Designing a minibinder for a tail assembly chaperone

The target is a tail assembly chaperone from Xanthomonadaceae, or possibly one domain of it.

Target sequence: MARIKLLKTRTVVRPCELTQFDEDGKAHQFKVRIRFVVISREQWEAMTNSDDDRLLYDVVVDRIEDEIEGDDGSVLTPEDAKAAIRGDLSLTAQVVDHFMELNFGAAAKNARRSRAR

Starting binder sequence: SQPKVQRRIANIERLLVEGVEDEEIRAELLERLEDLAARAEEVGDDEEALEELQEEASEVFDEVMDAIEAQN

This is the structural model for those sequences.
Amino acid sequence: MARIKLLKTRTVVRPCELTQFDEDGKAHQFKVRIRFVVISREQWEAMTNSDDDRLLYDVVVDRIEDEIEGDDGSVLTPEDAKAAIRGDLSLTAQVVDHFMELNFGAAAKNARRSRAR
Amino acid sequence: SQPKVQRRIANIERLLVEGVEDEEIRAELLERLEDLAARAEEVGDDEEALEELQEEASEVFDEVMDAIEAQN
């Protein structure tokens, strides 16, 4: 099996405020620390050439850094915590939005600075 | 190869759909990706034509990334 390794793999932990709506439409906000994989534009381009067909959530979320309780009150493993959030499409979309802000916001500011000079 | 070109187009489409919020930009780039996919099917195993389509796909990828960066 070929192992793919990004040349400068970095991860960053970001506190993310997420919103979930219950059956009555009431908003429940919670904060969770999520470790994201930082991905360069060049790495994104390389990934488009691979047979990786995962959703962005699965690509960019490395680990949920806070404890999440399962249905029986036990603490989920990190893998199960990641899967629990993935099971909610609204939460998944919000997590990806947090990643986009972290990963591309700094890059856009740097590019804008370079062009202005 | 044609299957590799089609896979790349599909991968760019996923990034576009999940990352670009502006509906007009998203629709425009989706239309270009659909055109590339159709042309890739038409050219079959013509490696030179497939390379040209890969270059065009890279241009669309750059526009997708530019759009994502601009909205953040």

All structures and binding effects here are computed, not measured.

The binder's Phe61, in helix 3, rests against target Trp44, Glu45 and Thr48, while its terminal Asn72 only grazes the target around Met100. Is Phe61Met with Asn72Thr bad news for binding? Yes, predicted binding suffers, and the starting design remains the incumbent, the best so far. The variant cannot be placed reliably, but losing a flat aromatic ring may be the cost.

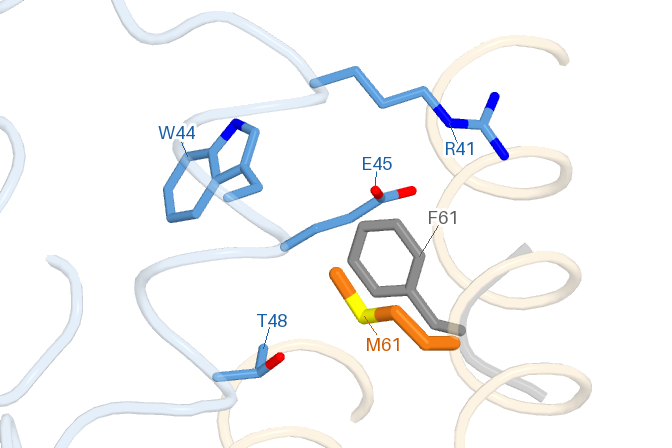
Phe61Met near target Trp44, Glu45 and Thr48, with the old side chain gray, the new one orange and target residues blue. The close-ups each come from a single predicted structure, whose polar contacts are dashed; a bond that most other predictions lack is treated as absent in the text.

In the binder's helix 1, Arg7 lies against target Asp51 and Glu18 against target Leu56. Is the Arg7His, Glu18Tyr variant a stronger binder? No, it is predicted to be weaker. Its position is uncertain, and neither substitution can be singled out.

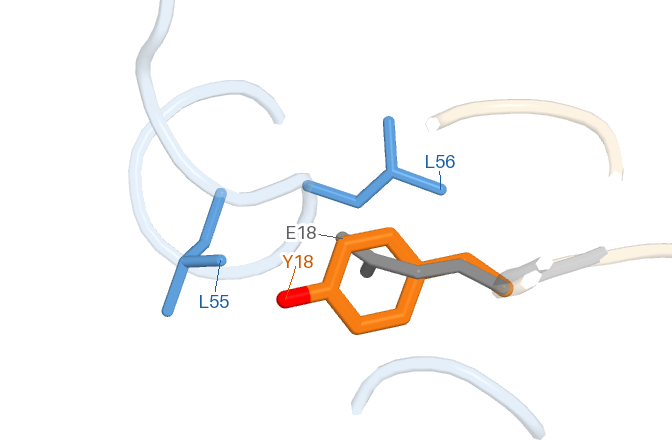
Glu18Tyr, overlaid on the earlier pose, near target Leu55 and Leu56.

Binder Arg8 forms a salt bridge with target Glu45 and hydrogen bonds with Thr48 and Asn49; binder Met65 touches target Arg41, Trp44 and Phe104. Were the binder to carry Arg8Asp and Met65Tyr, how would it fare? Likely far worse than the incumbent. No dependable complex emerges, though an aspartate facing target Glu45 would plausibly turn attraction into repulsion.

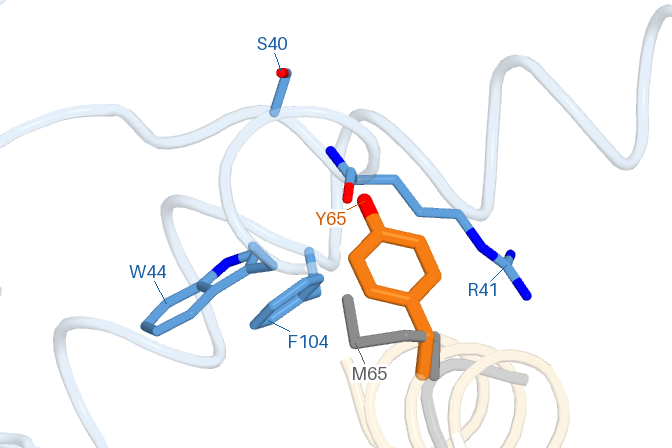
Met65Tyr, overlaid on the earlier pose, near target Arg41, Trp44 and Phe104.

Arg7Gln removes the binder's positive charge beside target Asp51. Does that spell trouble? No, the prediction is about unchanged, and the incumbent stays. Glutamine only brushes target Ser50 and Asp51, suggesting that the arginine's contact contributes little.

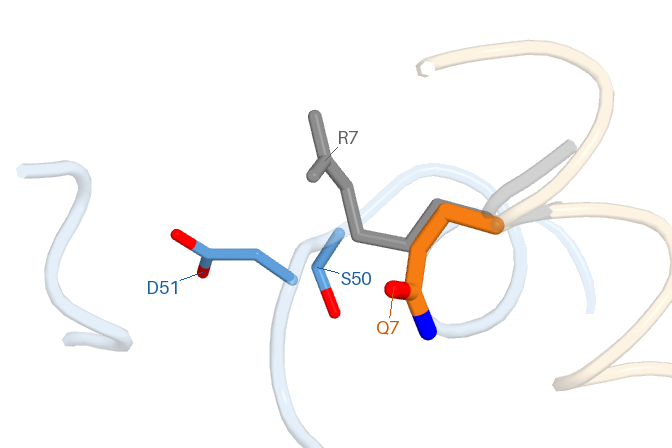
Arg7Gln near target Ser50 and Asp51.

Binder Lys4 skims target Asn49, and Phe61 covers the patch around target Trp44. Does Lys4Leu with Phe61Leu make a stronger binder? No, a much weaker one is predicted, without a trustworthy pose. Leucine is hydrophobic but may be too small to replace the ring.

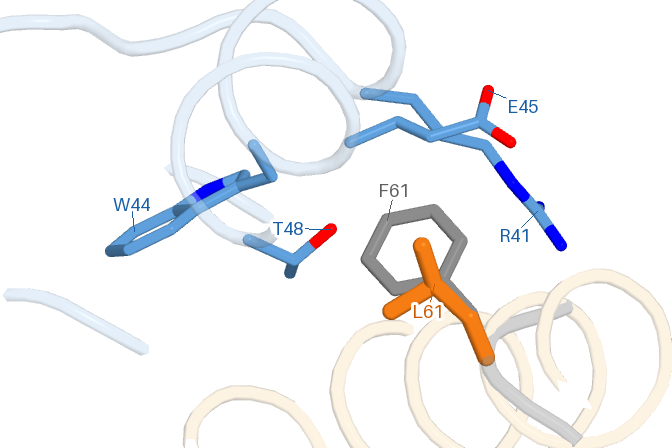
Phe61Leu, overlaid on the earlier pose, near target Trp44, Glu45 and Thr48.

Binder Ile12 meets target Thr48, and binder Glu69 pairs with target Arg41. How would Ile12Val with Glu69Gln compare with the incumbent? It would likely do worse. The geometry is unresolved; either trimming a nonpolar contact or neutralizing a salt bridge could be responsible.

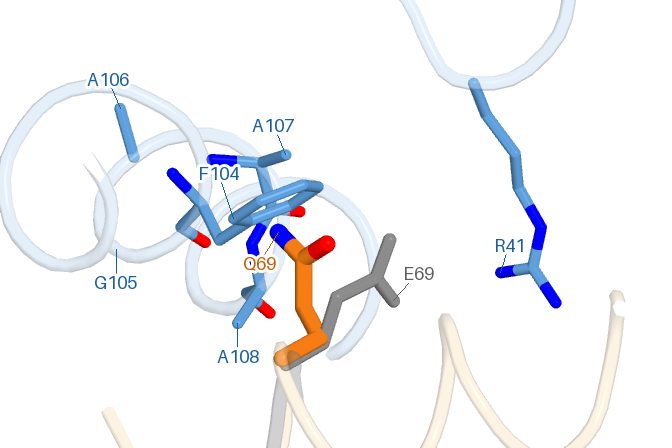
Glu69Gln, overlaid on the earlier pose, near target Arg41 and Phe104.

Phe61His alone changes the binder's ring against target Trp44, Glu45 and Thr48. Is that bad news? Yes, predicted binding falls, and the pose becomes uncertain. Histidine is smaller and more polar, so aromaticity by itself seems insufficient.

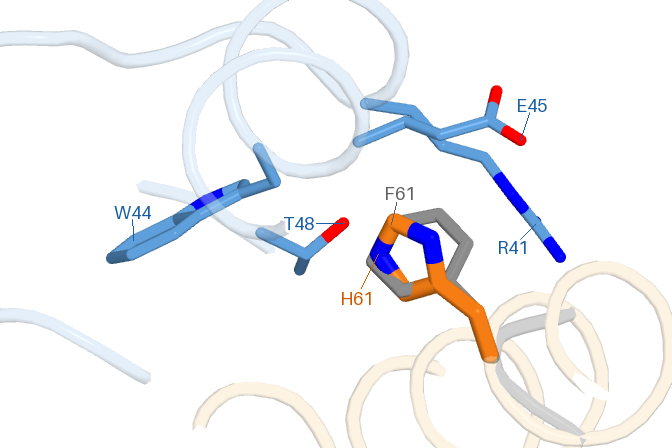
Phe61His, overlaid on the earlier pose, near target Trp44, Glu45 and Thr48.

Phe61Leu with Ile68Val alters the binder's contacts with target Trp44 and Phe104, respectively. Is this variant stronger? No, it is predicted to be far weaker. It has no reliable placement, but both side chains shrink, probably leaving hydrophobic surface poorly covered.

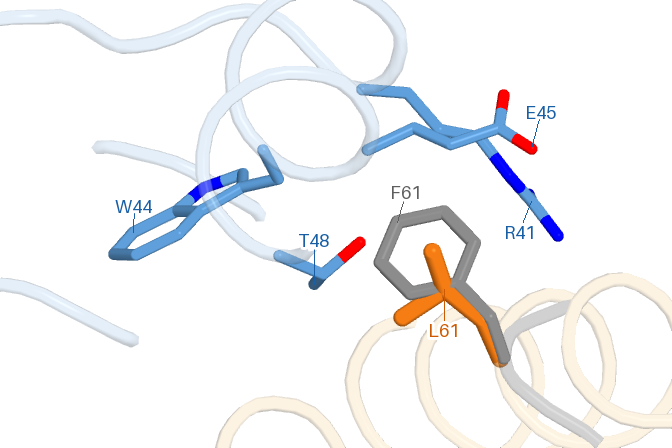
Phe61Leu, overlaid on the earlier pose, near target Arg41, Trp44, Glu45 and Thr48.

Binder Glu21, in a loop, sits near the like-charged target Asp97, and Ile68 touches target Phe104. With Glu21Arg and Ile68Trp, how would the binder fare? Likely far better, and this variant becomes the incumbent. Trp68 spans target Trp44, Leu56, Met100 and Phe104, while Arg21 just reaches Asp97. Broader hydrophobic burial and relief of charge repulsion could both contribute.

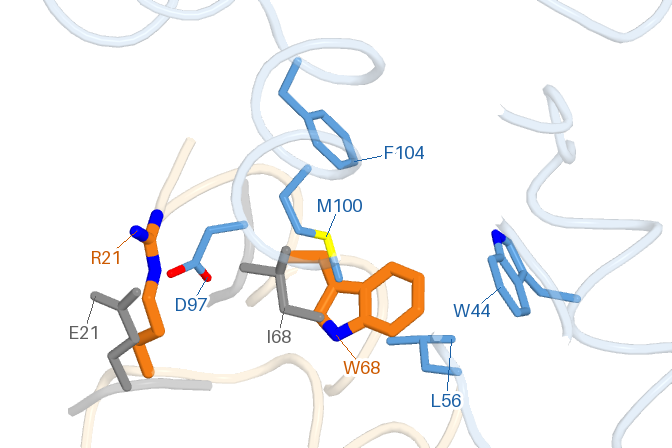
Ile68Trp and Glu21Arg near target Trp44, Leu56, Asp97, Met100 and Phe104.

Binder Gly19 lies just within reach of target Leu56 and Met100, and Phe61 now touches target Arg41 as well as its earlier partners. Does Gly19Ala with Phe61Tyr harm binding? Yes, severely in the prediction, which settles on no clear pose. The added methyl or hydroxyl may crowd a close fit.

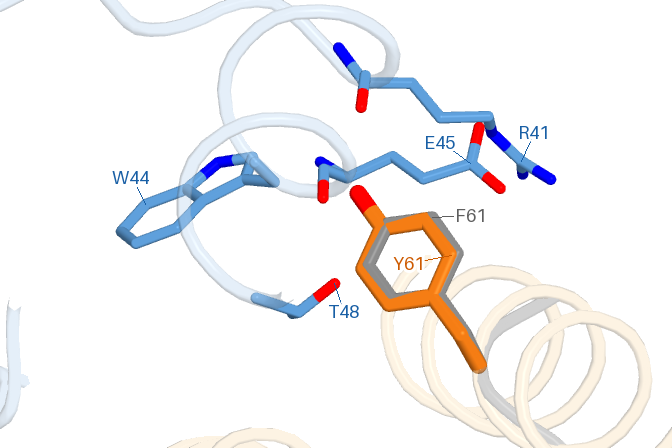
Phe61Tyr, overlaid on the earlier pose, near target Arg41, Trp44, Glu45 and Thr48.

Binder Asp66 makes a salt bridge with target Arg41, and Asn72 now leans on target Met100 and Phe104. Is the Asp66Lys, Asn72Asp variant stronger? No, it is predicted to be weaker. Lys66 finds no lasting partner, and Asp72 merely grazes target Gly105 and Arg112. The lost charge pair and the lost packing are both plausible causes.

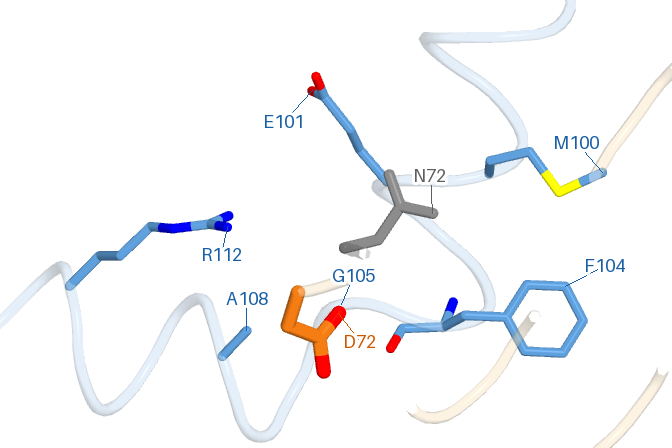
Asn72Asp near target Met100, Phe104, Gly105 and Arg112.

Binder Glu18 lies along target Leu55 and Leu56, hydrogen bonding to the latter's backbone. Binder Glu69 touches target Phe104, and its backbone bonds to target Arg112. Where would Glu18Lys with Glu69Ser stand? Likely far below the incumbent. The complex is uncertain, but lysine cannot accept a hydrogen bond as glutamate does, and serine has little reach.

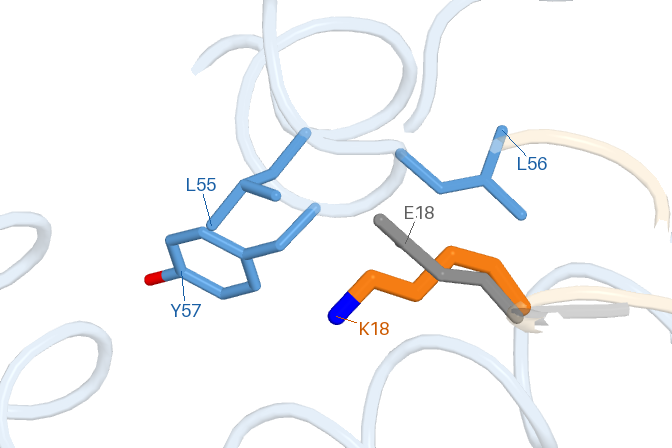
Glu18Lys, overlaid on the earlier pose, near target Leu55, Leu56 and Tyr57.

Binder Arg7 touches target Asp51 and bonds to the backbone of Ser50, while binder Leu15 meets target Trp44. Are Arg7Lys and Leu15Tyr bad news? No, predicted binding rises, making this the incumbent. Lys7 stays against Asp51, Tyr15 reaches target Trp44, Thr48 and Leu56, and binder Arg21 gains a hydrogen bond to the backbone of target Ala93. The ring's wider coverage is a plausible explanation, though it is not tested alone.

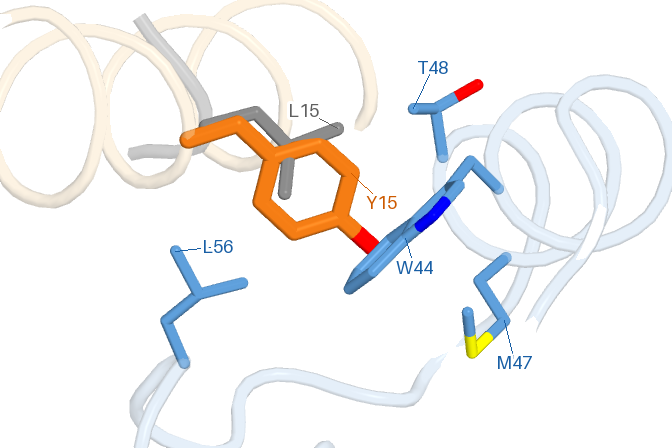
Leu15Tyr near target Trp44, Met47, Thr48 and Leu56.

Binder Lys7 rests on target Asp51, and Glu18 holds the backbone of target Leu56. Does Lys7Tyr with Glu18Gln bind more strongly? No, far more weakly, by prediction. Tyr7 leaves Asp51 and only skims target Thr48 and Ser50, and binder Arg21 loses its backbone bond. Gln18 keeps the glutamate's contacts, so the size of the drop is not well explained.

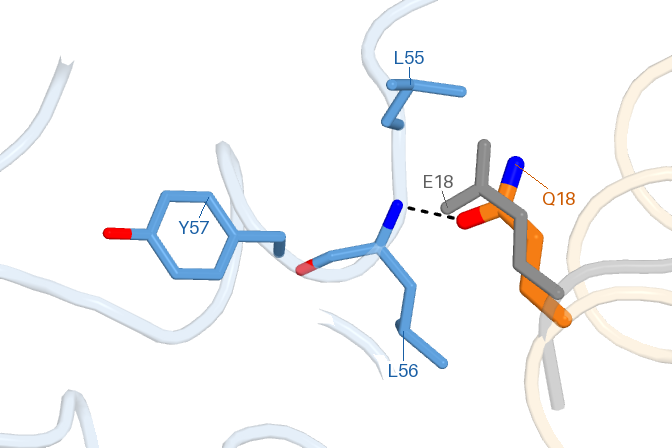
Glu18Gln near target Leu55, Leu56 and Tyr57.

Binder Asn72 now touches target Met100 and Glu101 and bonds to the latter's backbone. Were the binder to carry Asn72Thr alone, how would it fare? Likely better, and it takes over as the incumbent. Thr72 keeps both neighbors without the hydrogen bond, perhaps because its methyl suits the methionine. Elsewhere, binder Ser58 gains a hydrogen bond to target Glu45 and binder Asp62 loses its salt bridge to target Arg41, so the cause may not be local. This substitution also appeared in the first variant, a reminder that a pair can mask a helpful member.

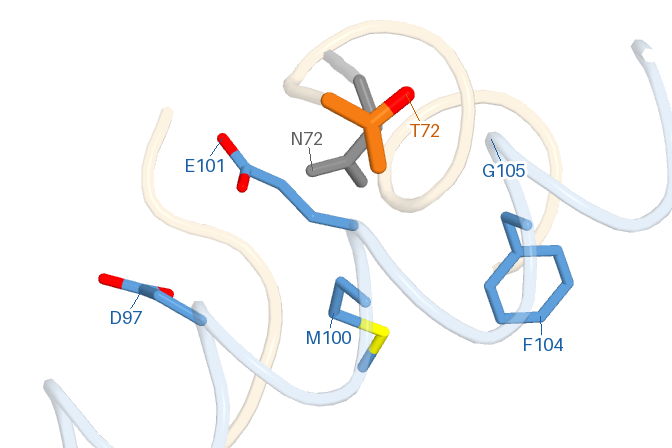
Asn72Thr near target Met100, Glu101 and Phe104.

Glu18Arg reverses the binder's charge against target Leu55 and Leu56. Is binding the worse for it? Yes, the predicted loss is large. Arg18 gives up the backbone hydrogen bond and makes only glancing contacts around target Leu56 and Val96, while binder Arg21 loses hold of target Ala93. This site appears to want a hydrogen bond acceptor, perhaps a negatively charged one.

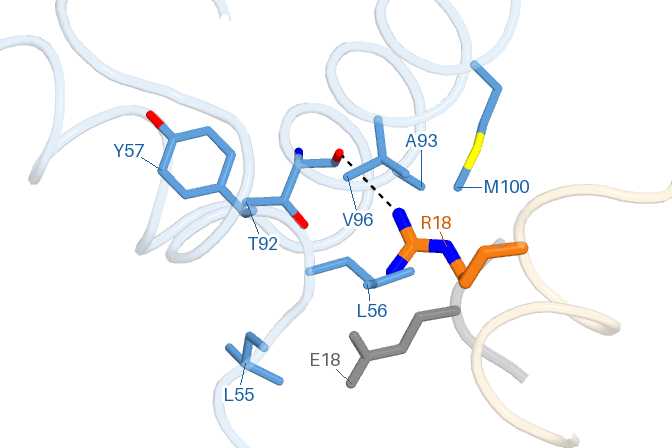
Glu18Arg near target Leu55, Leu56, Ala93, Val96 and Met100.

Binder Arg8 engages target Glu45, Thr48 and Asn49, and Tyr15 covers target Trp44, Thr48 and Leu56. Is the Arg8Lys, Tyr15His variant stronger? No, it is predicted to be much weaker, with no credible pose. Lysine keeps the charge but offers less hydrogen bonding, and histidine offers less nonpolar surface; either could matter.

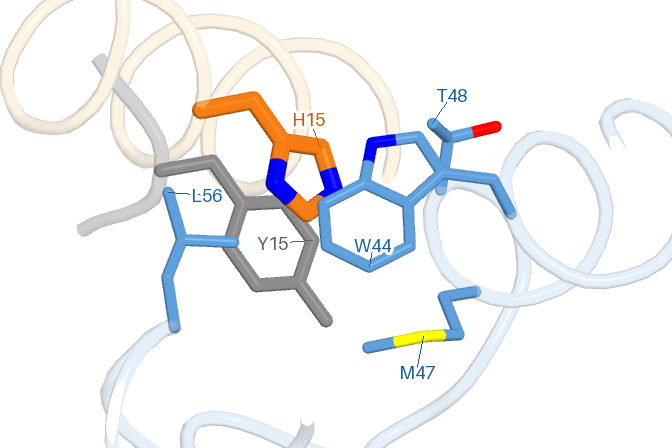
Tyr15His, overlaid on the earlier pose, near target Trp44, Thr48 and Leu56.

Binder Met65 sits against target Arg41 and Trp44. How would Met65Tyr fare by itself? Likely on par with the incumbent, which stays. Tyr65 adds contact with target Phe104, and the salt bridge to target Arg41 from binder Glu69 gives way to one from Asp62, so gains and losses may cancel. This casts suspicion on Arg8Asp in the earlier pairing, although the background differed.

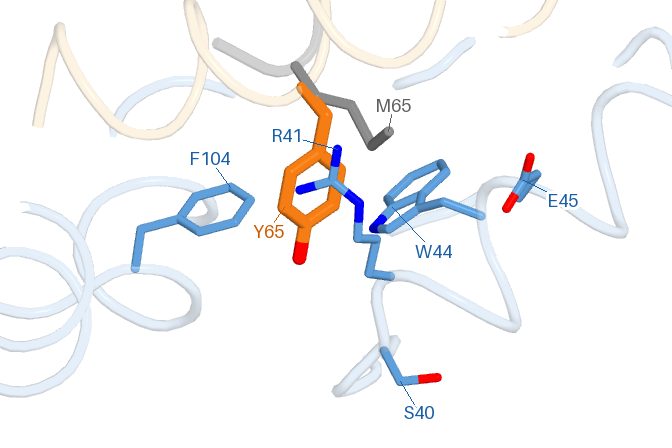
Met65Tyr near target Arg41, Trp44 and Phe104.

Binder Glu18 still holds target Leu55 and Leu56, and Thr72 touches target Met100 and Glu101. Is Glu18Ala with Thr72Asn bad news? Yes, predicted binding suffers. Ala18 retains only its packing against Leu56, binder Arg21 lets go of target Ala93, and Asn72 keeps the threonine's neighbors. Both the missing backbone bond and the reversal of a favorable substitution may count.

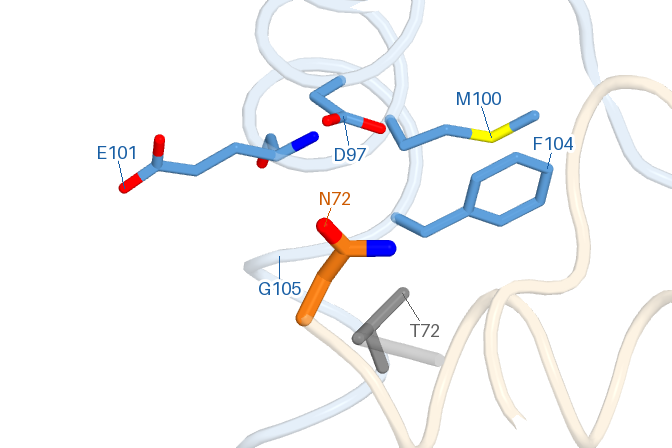
Thr72Asn near target Met100, Glu101 and Phe104.

The best design overall carries Arg7Lys, Leu15Tyr, Glu21Arg, Ile68Trp and Asn72Thr. It is predicted to bind far better than the start, with a confidently modelled interface.

Final binder sequence: SQPKVQKRIANIERYLVEGVRDEEIRAELLERLEDLAARAEEVGDDEEALEELQEEASEVFDEVMDAWEAQT

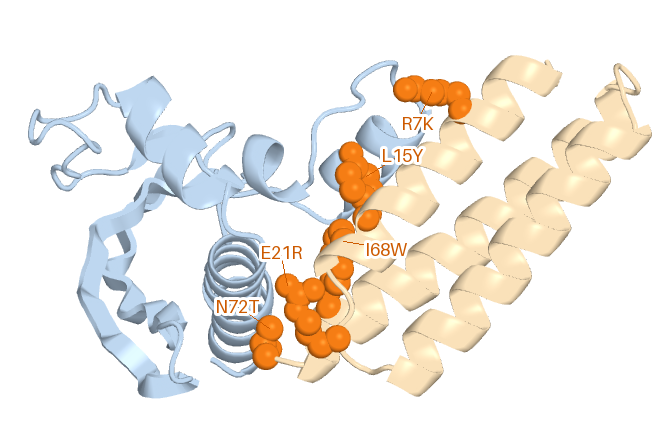
The final complex, with the target pale blue, the binder pale orange and side chains that differ from the start as orange spheres.

The predictions favor large hydrophobic side chains over the target's Trp44, Thr48, Leu56, Met100 and Phe104. The binder supplies phenylalanine at 61, tyrosine at 15 and tryptophan at 68, the last two each gained alongside another substitution. Position 65 accepts methionine or tyrosine, and position 72 prefers threonine to asparagine.

Around that core, they favor matched polar partners: binder Arg8 for target Glu45, Glu18 for the backbone of target Leu56, Arg21 for target Asp97, and Asp66 and Glu69 for target Arg41. Of these, only Glu18 is tested alone. Position 7 seems more forgiving, at least of glutamine or lysine.

The changes to avoid are replacing Phe61 or Glu18, since every variant that does so is predicted to bind worse, and, more tentatively, shrinking the hydrophobic contacts or placing like charges opposite target Arg41, Glu45 or Asp97.